# Reading the interface of a minibinder against Tum1

The starting design is an 81-residue helical minibinder that lays its first two helices against Tum1, the probable 3-mercaptopyruvate sulfurtransferase of Schizosaccharomyces pombe. All structures and binding effects here come from computation, not experiment.

Target sequence: MFSVGKKISFILPIKGVLQKLKDNAQKTVLLDATWYLPTDTKNGKKEYLESRLPGAQYFDIDEAKDHKNPLPHMLPPADEFASYVGKLGIDRNTNVIIYDRKGFFSSPRVFWTFKVFGHEHVFLFPNAFNAWKTEGLELETGEPRTPKPVVYEGAKLNKDLVASFDDIVKVIESPDAAGVHIVDARAHERFLGNVPESRPGLASGHIPTSINIPFTETTAAGITAPKPEEDLEKVFSSHGLTDKSVPIITSCGSGVTASVLFAALKECGFKDVRVYDESWSGYGKRANEDSSLLATGP

Starting binder: DLTEVEKYIIMAYWMFELAREYLEEGKYDRALQLVNLALKYAHRAHELSKKYGHTDLAEEAKRMIEEIEKLRQEIEDAMQS

A model of the two together, with the target as the first chain:
Amino acid sequence: MFSVGKKISFILPIKGVLQKLKDNAQKTVLLDATWYLPTDTKNGKKEYLESRLPGAQYFDIDEAKDHKNPLPHMLPPADEFASYVGKLGIDRNTNVIIYDRKGFFSSPRVFWTFKVFGHEHVFLFPNAFNAWKTEGLELETGEPRTPKPVVYEGAKLNKDLVASFDDIVKVIESPDAAGVHIVDARAHERFLGNVPESRPGLASGHIPTSINIPFTETTAAGITAPKPEEDLEKVFSSHGLTDKSVPIITSCGSGVTASVLFAALKECGFKDVRVYDESWSGYGKRANEDSSLLATGP
Amino acid sequence: DLTEVEKYIIMAYWMFELAREYLEEGKYDRALQLVNLALKYAHRAHELSKKYGHTDLAEEAKRMIEEIEKLRQEIEDAMQS
Repeated sequence: MFSVGKKISFILPIKGVLQKLKDNAQKTVLLDATWYLPTDTKNGKKEYLESRLPGAQYFDIDEAKDHKNPLPHMLPPADEFASYVGKLGIDRNTNVIIYDRKGFFSSPRVFWTFKVFGHEHVFLFPNAFNAWKTEGLELETGEPRTPKPVVYEGAKLNKDLVASFDDIVKVIESPDAAGVHIVDARAHERFLGNVPESRPGLASGHIPTSINIPFTETTAAGITAPKPEEDLEKVFSSHGLTDKSVPIITSCGSGVTASVLFAALKECGFKDVRVYDESWSGYGKRANEDSSLLATGP
Repeated sequence: DLTEVEKYIIMAYWMFELAREYLEEGKYDRALQLVNLALKYAHRAHELSKKYGHTDLAEEAKRMIEEIEKLRQEIEDAMQS
């Protein structure tokens, strides 16, 4: 007979990355999406300028955003996304392979951003620097190349991958009728409401009806790589996520680690996954002013 | 063994193309660094393909070395002008 078709993974081991680099018919761009929390002493742009995978360009999550919105890391308008990636030499047919120095932390956010704007040739390379060095390949140092700008056509926001505050309200007002799981990627103590948020004006707690899967439950060796798919399925099933057809909305503090869950869920074949881009940065302000929006505890 | 030879062929080509891009930008020191890495990978591929008896890959690696050496000469010439 025939086997059920194996889904092609967008998470590439180094052999898959090398195969994409071999493809002369379609340009490949490596993206360094390294980003650190504001409280971290490290700086992703500075590290990129010191060393990178050969030929990599830097994608700055804090530059490629909606500058008119005070919330952190909000998706840019489609035309500004197109302009930004076009300056990196990326057009609609470019293979984009995204890594970050922590392994599997900020690169899923950039992956999600490309998917949101309809870019299908986008892939993740977890544990990139360790994998590169283990294969005996050298990093590039010194002044990075300046790509030739290209026109990026057809960027359009796909609402099927993004959740709004109104989408969240619909779920919490009618949870059984909505049939949607809201999944919070934040650390457990923040979900419970047991610690204050670092930003002023944000309530401590979580979205009513939501479940907590701290994103680190989906990663191995700290945050170096995602767990293998079979282990990811155990993580999700232990939290009641077994039906791959049920819609899921991921949330976190600002949309970065919610995208780690997005990637892990998609790898496991969940069909309808959206990221709540505002996350707690937006929701927590509203919940501070309206207690009907706030839950605490388990 | 065959996967190892192919890895170095892929990387030699990747570094070769990047070196050409840097040369076009006038970033000659960077182009020289990358073309030298391309040569390193191409020589490794040539040595391994001979060791494992893969004559077609050995011929490919030899052709790559020749092309990479031409590019290195172009870069060196540009550095002197």

On binder helix 1, Ile10, Met11 and Trp14 cover a largely hydrophobic target patch that includes Leu18, Leu21, Trp132 and Leu137. Binder Met15 and Leu18 rest against target Pro54 (each chain has its own Leu18). The end of helix 1, the connecting loop and helix 2 follow a polar target loop from Glu138 to Lys148.

Each variant is made from the best design so far, the incumbent, and compared with it.

## The hydrophobic face and its borders

The first variant combines I10M with M15L and ranks far worse. In the incumbent, binder Ile10 nestles against target Leu18, Leu21 and Lys22, while Met15 touches target Pro54. After the swaps, the model cannot place the binder reliably. Flexible methionine may fit the patch less well than branched isoleucine, but the pairing leaves the cause open.

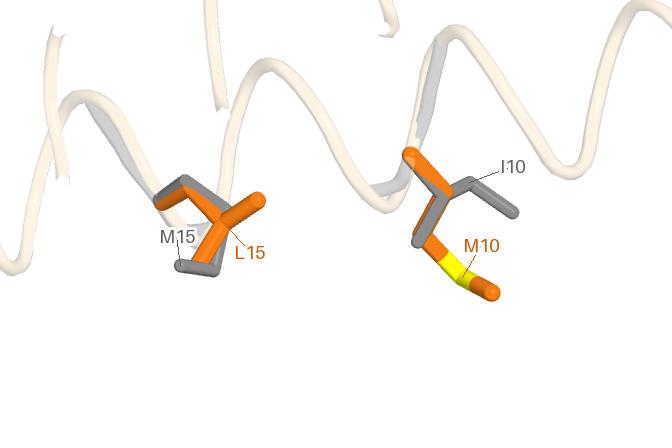
I10M and M15L, with the old binder laid onto the new pose, old side chains gray and new ones orange; target residues, otherwise blue, are too distant to draw. The close-ups each come from a single predicted structure, whose polar contacts are dashed; the text follows the consensus of the predictions, so the two can differ.

Pairing M15L with L37R leaves predicted binding about the same. Leu15 keeps the contact with target Pro54. Arg37 lies against target Glu138 as leucine does, adding a salt bridge to it and a hydrogen bond to the backbone of target Leu139. Hydrogen bonds from binder Tyr13 to target Asn24 and binder Lys27 to target Thr146 disappear, perhaps offsetting those gains.

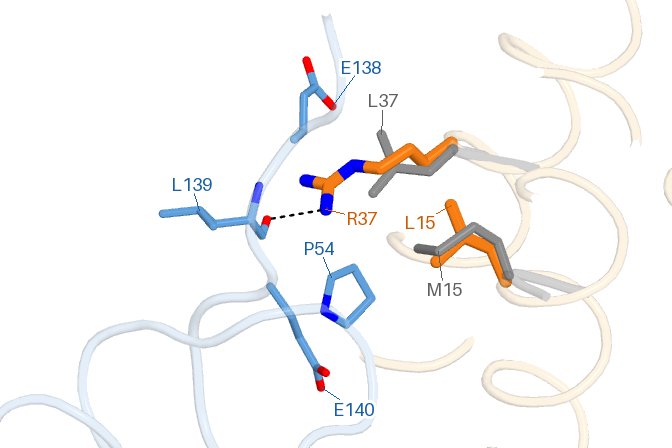
L37R and M15L beside target Pro54, Glu138, Leu139 and Glu140.

M15L with L18F also ranks about level with the incumbent. Binder position 18 keeps target Gly55 but trades Pro54 for Arg145, while Leu15 stays on the proline. Binder Trp14 picks up target Leu30, and the same Tyr13 and Lys27 hydrogen bonds drop out. The ring seems to fit without offering a net advantage.

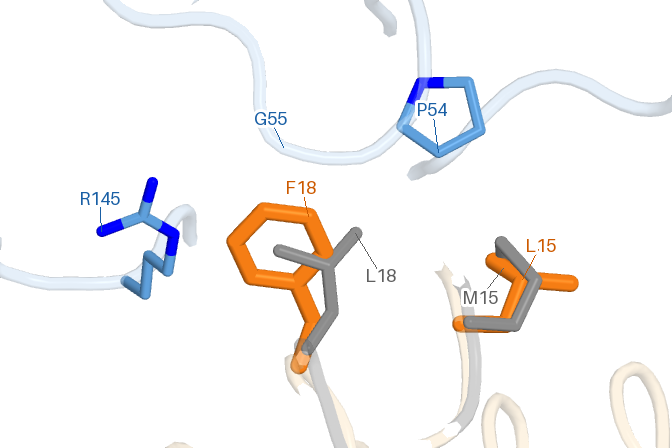
L18F and M15L with target Pro54, Gly55 and Arg145.

Next, K7M plus M15L makes no appreciable difference to the ranking. Binder Lys7 touches target Leu18 and holds target Glu135 through a salt bridge and a backbone hydrogen bond. Met7 gives up those polar links and lies against target Leu18, Glu135 and Leu137, so nonpolar contact may compensate. Leu15 again meets target Pro54.

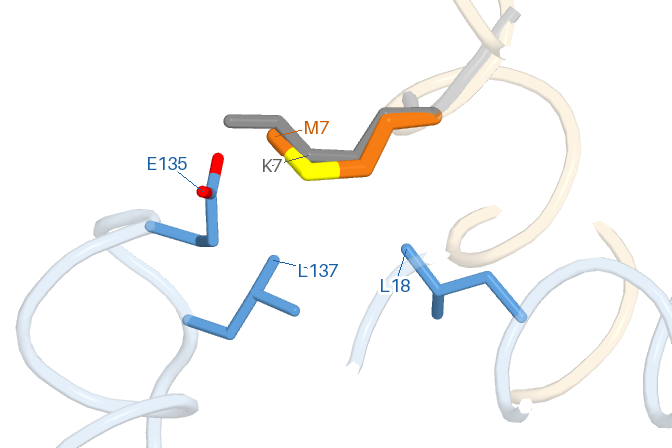
K7M among target Leu18, Glu135 and Leu137.

With M15L and Y41F, the design is about as likely to bind, by the model. Binder Tyr41 leans on target Leu137 and hydrogen-bonds to the Glu138 backbone, and phenylalanine lacks its hydroxyl. The binder adopts a different pose in which neither Phe41 nor Leu15 keeps a consistent contact, so the tie does not show that the hydroxyl is dispensable in the original arrangement. The starting design remains the incumbent.

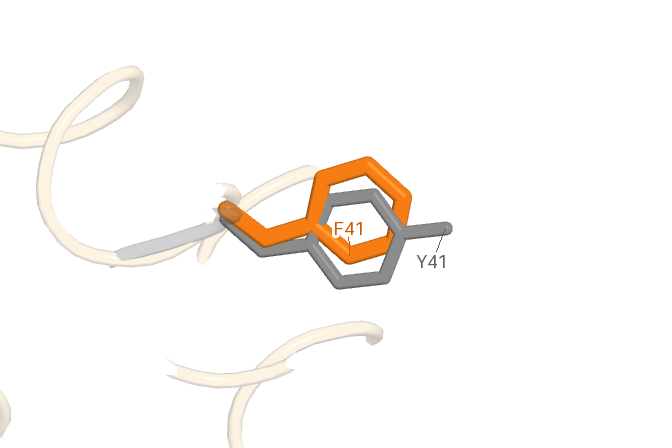
Y41F, with the old binder laid onto the new pose and no target residue near enough to draw.

## Position 17 and the surrounding interface

M15L together with E17Q is predicted to improve binding, and both swaps carry forward. Leu15 touches target Pro54 as methionine does, and position 17 has no lasting target contact before or after. Binder Leu18 gains target Arg145, while Tyr13 loses its hydrogen bond to target Asn24. These contacts do not readily explain the gain. Removing a negative charge might suit the glutamate-rich target loop, but neither swap is tested alone.

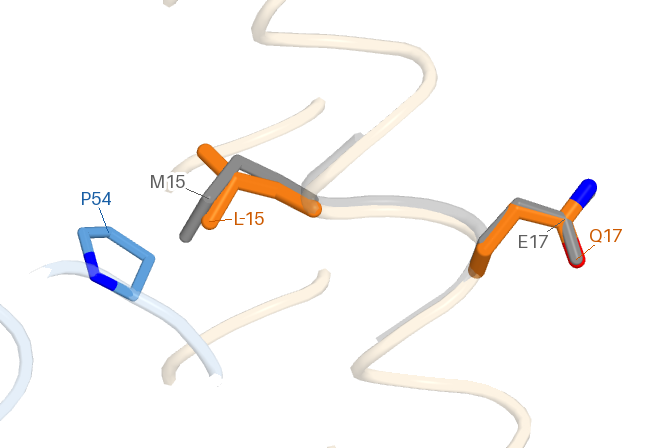
M15L and E17Q, shown with target Pro54.

M11L, accompanied by the reversal Q17E, is predicted to diminish binding sharply. Binder Met11 sits among target Leu18, Trp132 and Leu137, whereas the variant has no dependable placement. Leucine branches and has less reach, so it may fill that space poorly, although the restored charge at position 17 could contribute.

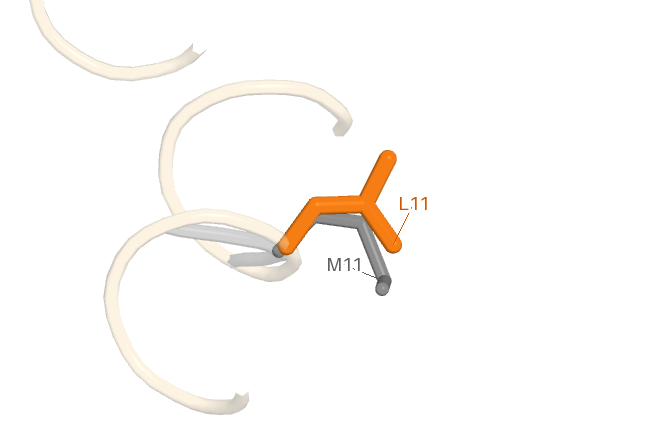
M11L, with the old binder overlaid on the new pose and no target residue within drawing range.

Combining K7R with Q17E ranks far worse as well. Arg7 retains contact with target Leu18 and the salt bridge to Glu135. It loses the hydrogen bond to the Glu135 backbone and the contact with target Leu137 that lysine makes in this incumbent. Glu17 finds no steady partner. Arginine's broad, flat tip may fit badly here despite carrying the same charge.

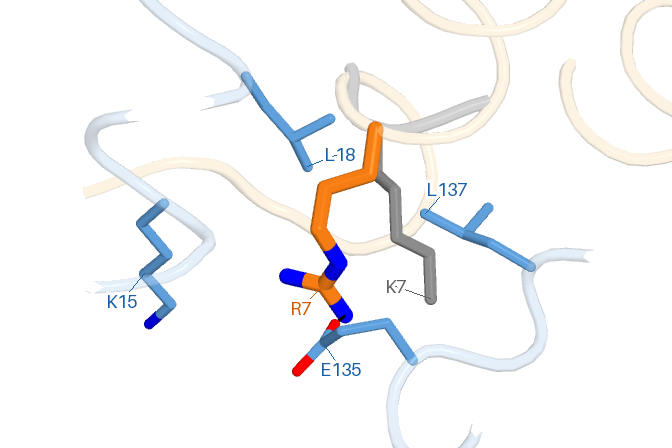
K7R near target Lys15, Leu18, Glu135 and Leu137.

Y13E with Q17E probably ranks worse. Binder position 13 only grazes target Asn24 as either residue, and position 17 remains unengaged. The losses lie elsewhere: binder Leu18 leaves target Arg145, and Tyr22 loses its packing against target Glu140 and its hydrogen bond to the Glu143 backbone. Added negative charge is a possible cause, though the local contacts say little.

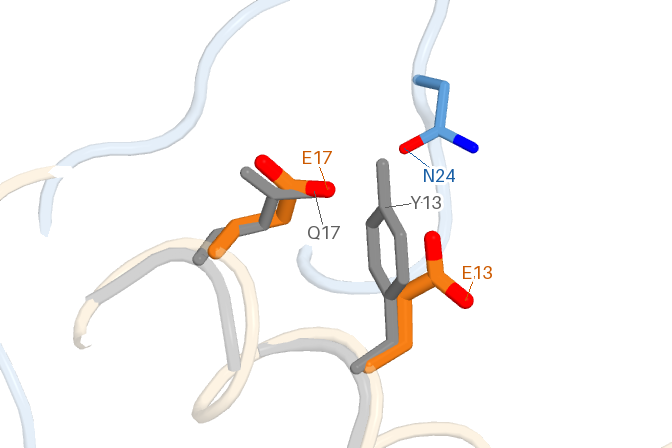
Y13E and Q17E with target Asn24.

The Q17E and Y41W variant is much less likely to bind, by the model. Tyr41's contacts with target Leu137 and the Glu138 backbone give way to a complex too uncertain to interpret. Tryptophan may be too bulky, and it cannot reproduce the hydroxyl's geometry, but Q17E again clouds the attribution. None of these Q17E variants is kept.

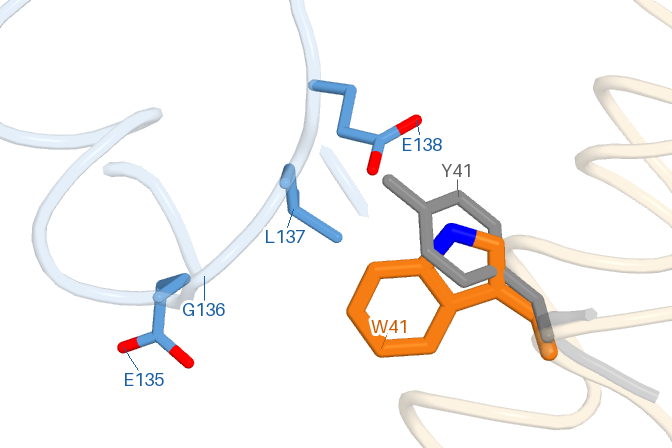
Y41W alongside target Glu135, Gly136, Leu137 and Glu138.

## Along the target's polar loop

L34M alone is predicted to boost binding and joins the incumbent. Both side chains at this helix 2 position lie against target Glu140. Elsewhere, binder Glu4 comes near the like-charged target Glu135, and binder Leu18 loses target Arg145, neither an obvious benefit. Methionine may mould itself better to the loop, though the contacts do not establish why it helps.

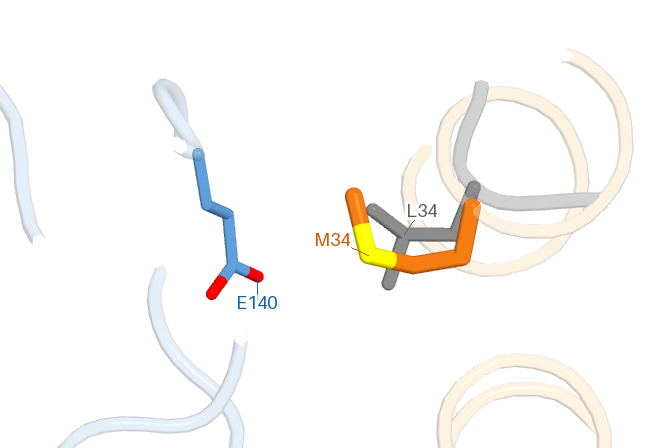
L34M next to target Glu140.

At the neighbouring position, Q33E ranks slightly better and is also kept. Gln33 hydrogen-bonds to target Thr141, while Glu33 has no persistent target contact. Meanwhile, binder Trp14 gains target Leu30, and binder Arg30 recovers the salt bridge to target Glu140 seen in the starting design. The small benefit may therefore be indirect. It also shows that extra negative charge is not penalized everywhere.

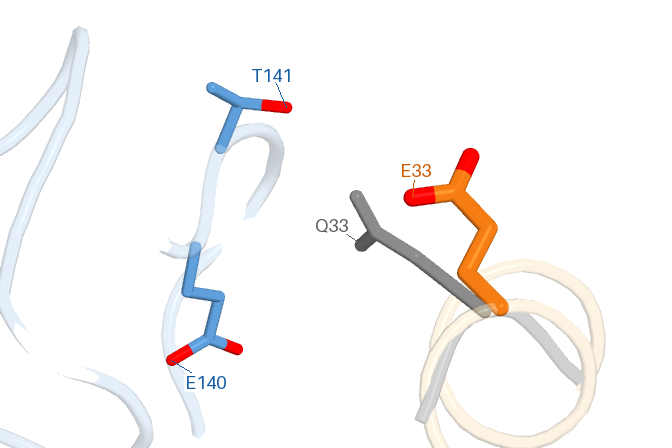
Q33E with target Glu140 and Thr141.

E21Y, late in helix 1, is predicted to impair binding. Binder Glu21 forms a salt bridge with target Arg145. Tyrosine instead lies against target Arg145 and Lys148, hydrogen-bonding to the arginine and to the backbones of Thr146 and Lys148. However, binder Ile10, Trp14 and Tyr22 lose their packing against target Leu21, Leu30 and Glu140, respectively. The new local contacts apparently fail to repay the lost charge pair and the wider disturbance.

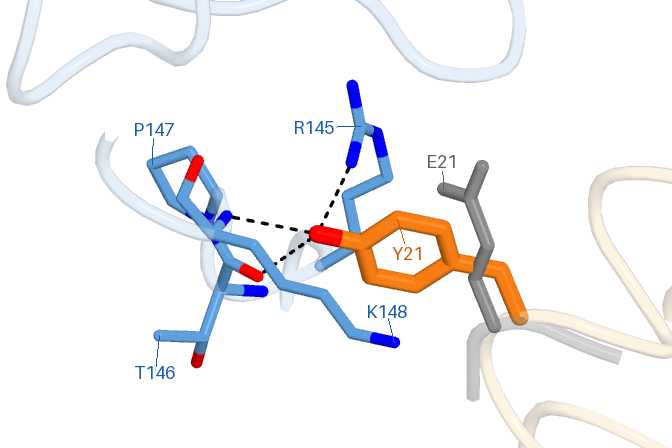
E21Y beside target Arg145, Thr146, Pro147 and Lys148.

A variant carrying Q17D, E33Q and M34L ranks worse. Asp17, like glutamine, makes no regular target contact. Gln33 regains target Thr141, Leu34 still meets target Glu140, and binder Trp14 loses target Leu30. The decline is consistent with undoing two favorable swaps, so aspartate's own effect cannot be separated out.

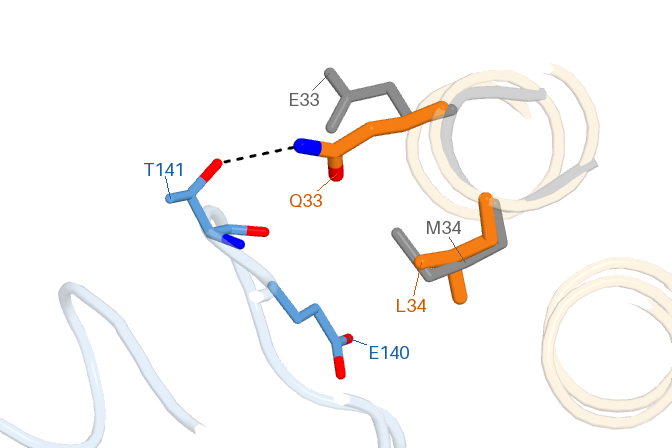
M34L and E33Q near target Glu140 and Thr141.

## The early turns of helix 1

K7R with Y13Q is predicted to impair binding severely. In the incumbent, Lys7 engages target Leu18, Glu135 and Leu137, and Tyr13 brushes target Asn24. The variant sits differently, with neither new residue holding a stable contact. Both variants containing Arg7 fare badly, which casts suspicion on arginine, though each includes another swap.

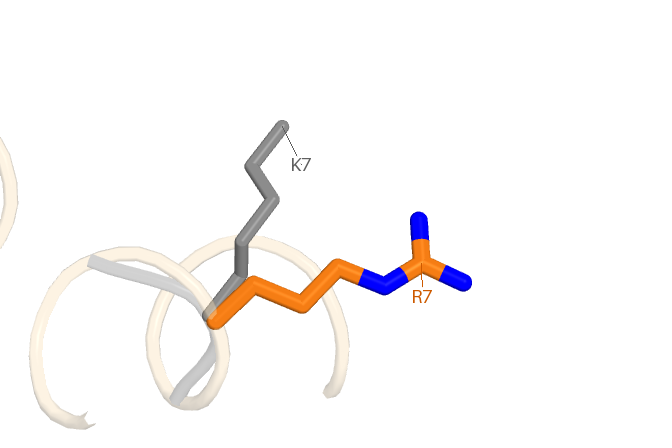
K7R, with the old binder superimposed on the new pose and no target residue close enough to show.

## The whole interface

The best design carries M15L, E17Q, Q33E and L34M. It ranks far better than the start, and its interface is predicted with confidence.

Final binder: DLTEVEKYIIMAYWLFQLAREYLEEGKYDRALEMVNLALKYAHRAHELSKKYGHTDLAEEAKRMIEEIEKLRQEIEDAMQS

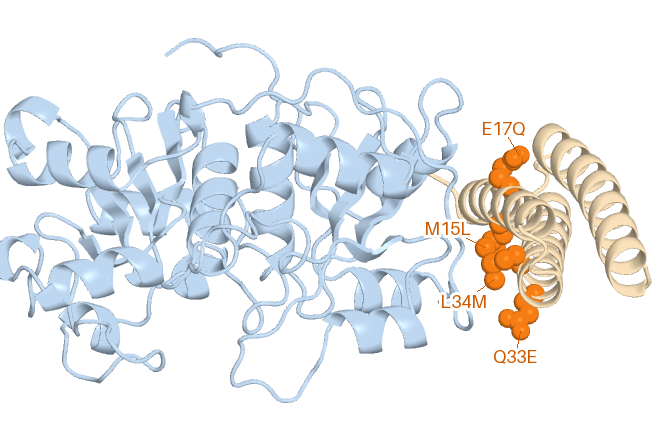
The final complex, with the target pale blue, the binder pale orange and the side chains changed by M15L, E17Q, Q33E and L34M as orange spheres.

The predictions favor a closely fitted hydrophobic face on helix 1: Ile10, Met11 and Trp14 over the target's nonpolar patch, and leucines at 15 and 18 against target Pro54. At its border, binder Lys7 and Tyr41 combine packing with hydrogen bonds to the target backbone.

Along the polar loop, the favored design matches charges. Binder Lys27, Arg30 and Lys40 meet target Glu143, Glu140 and Glu138, while binder Glu21 and Glu24 meet target Arg145 and Lys148. Binder Tyr22 adds packing and hydrogen bonds. Of these, only Glu21 is tested by a swap. The predictions also prefer methionine at 34, slightly prefer glutamate at 33, and appear to favor neutral glutamine at 17.

They argue against tyrosine at 21 and, on the less direct evidence of paired swaps, against arginine at 7, methionine at 10, leucine at 11 and tryptophan at 41. Around this target's hydrophobic patch, even conservative swaps deserve caution.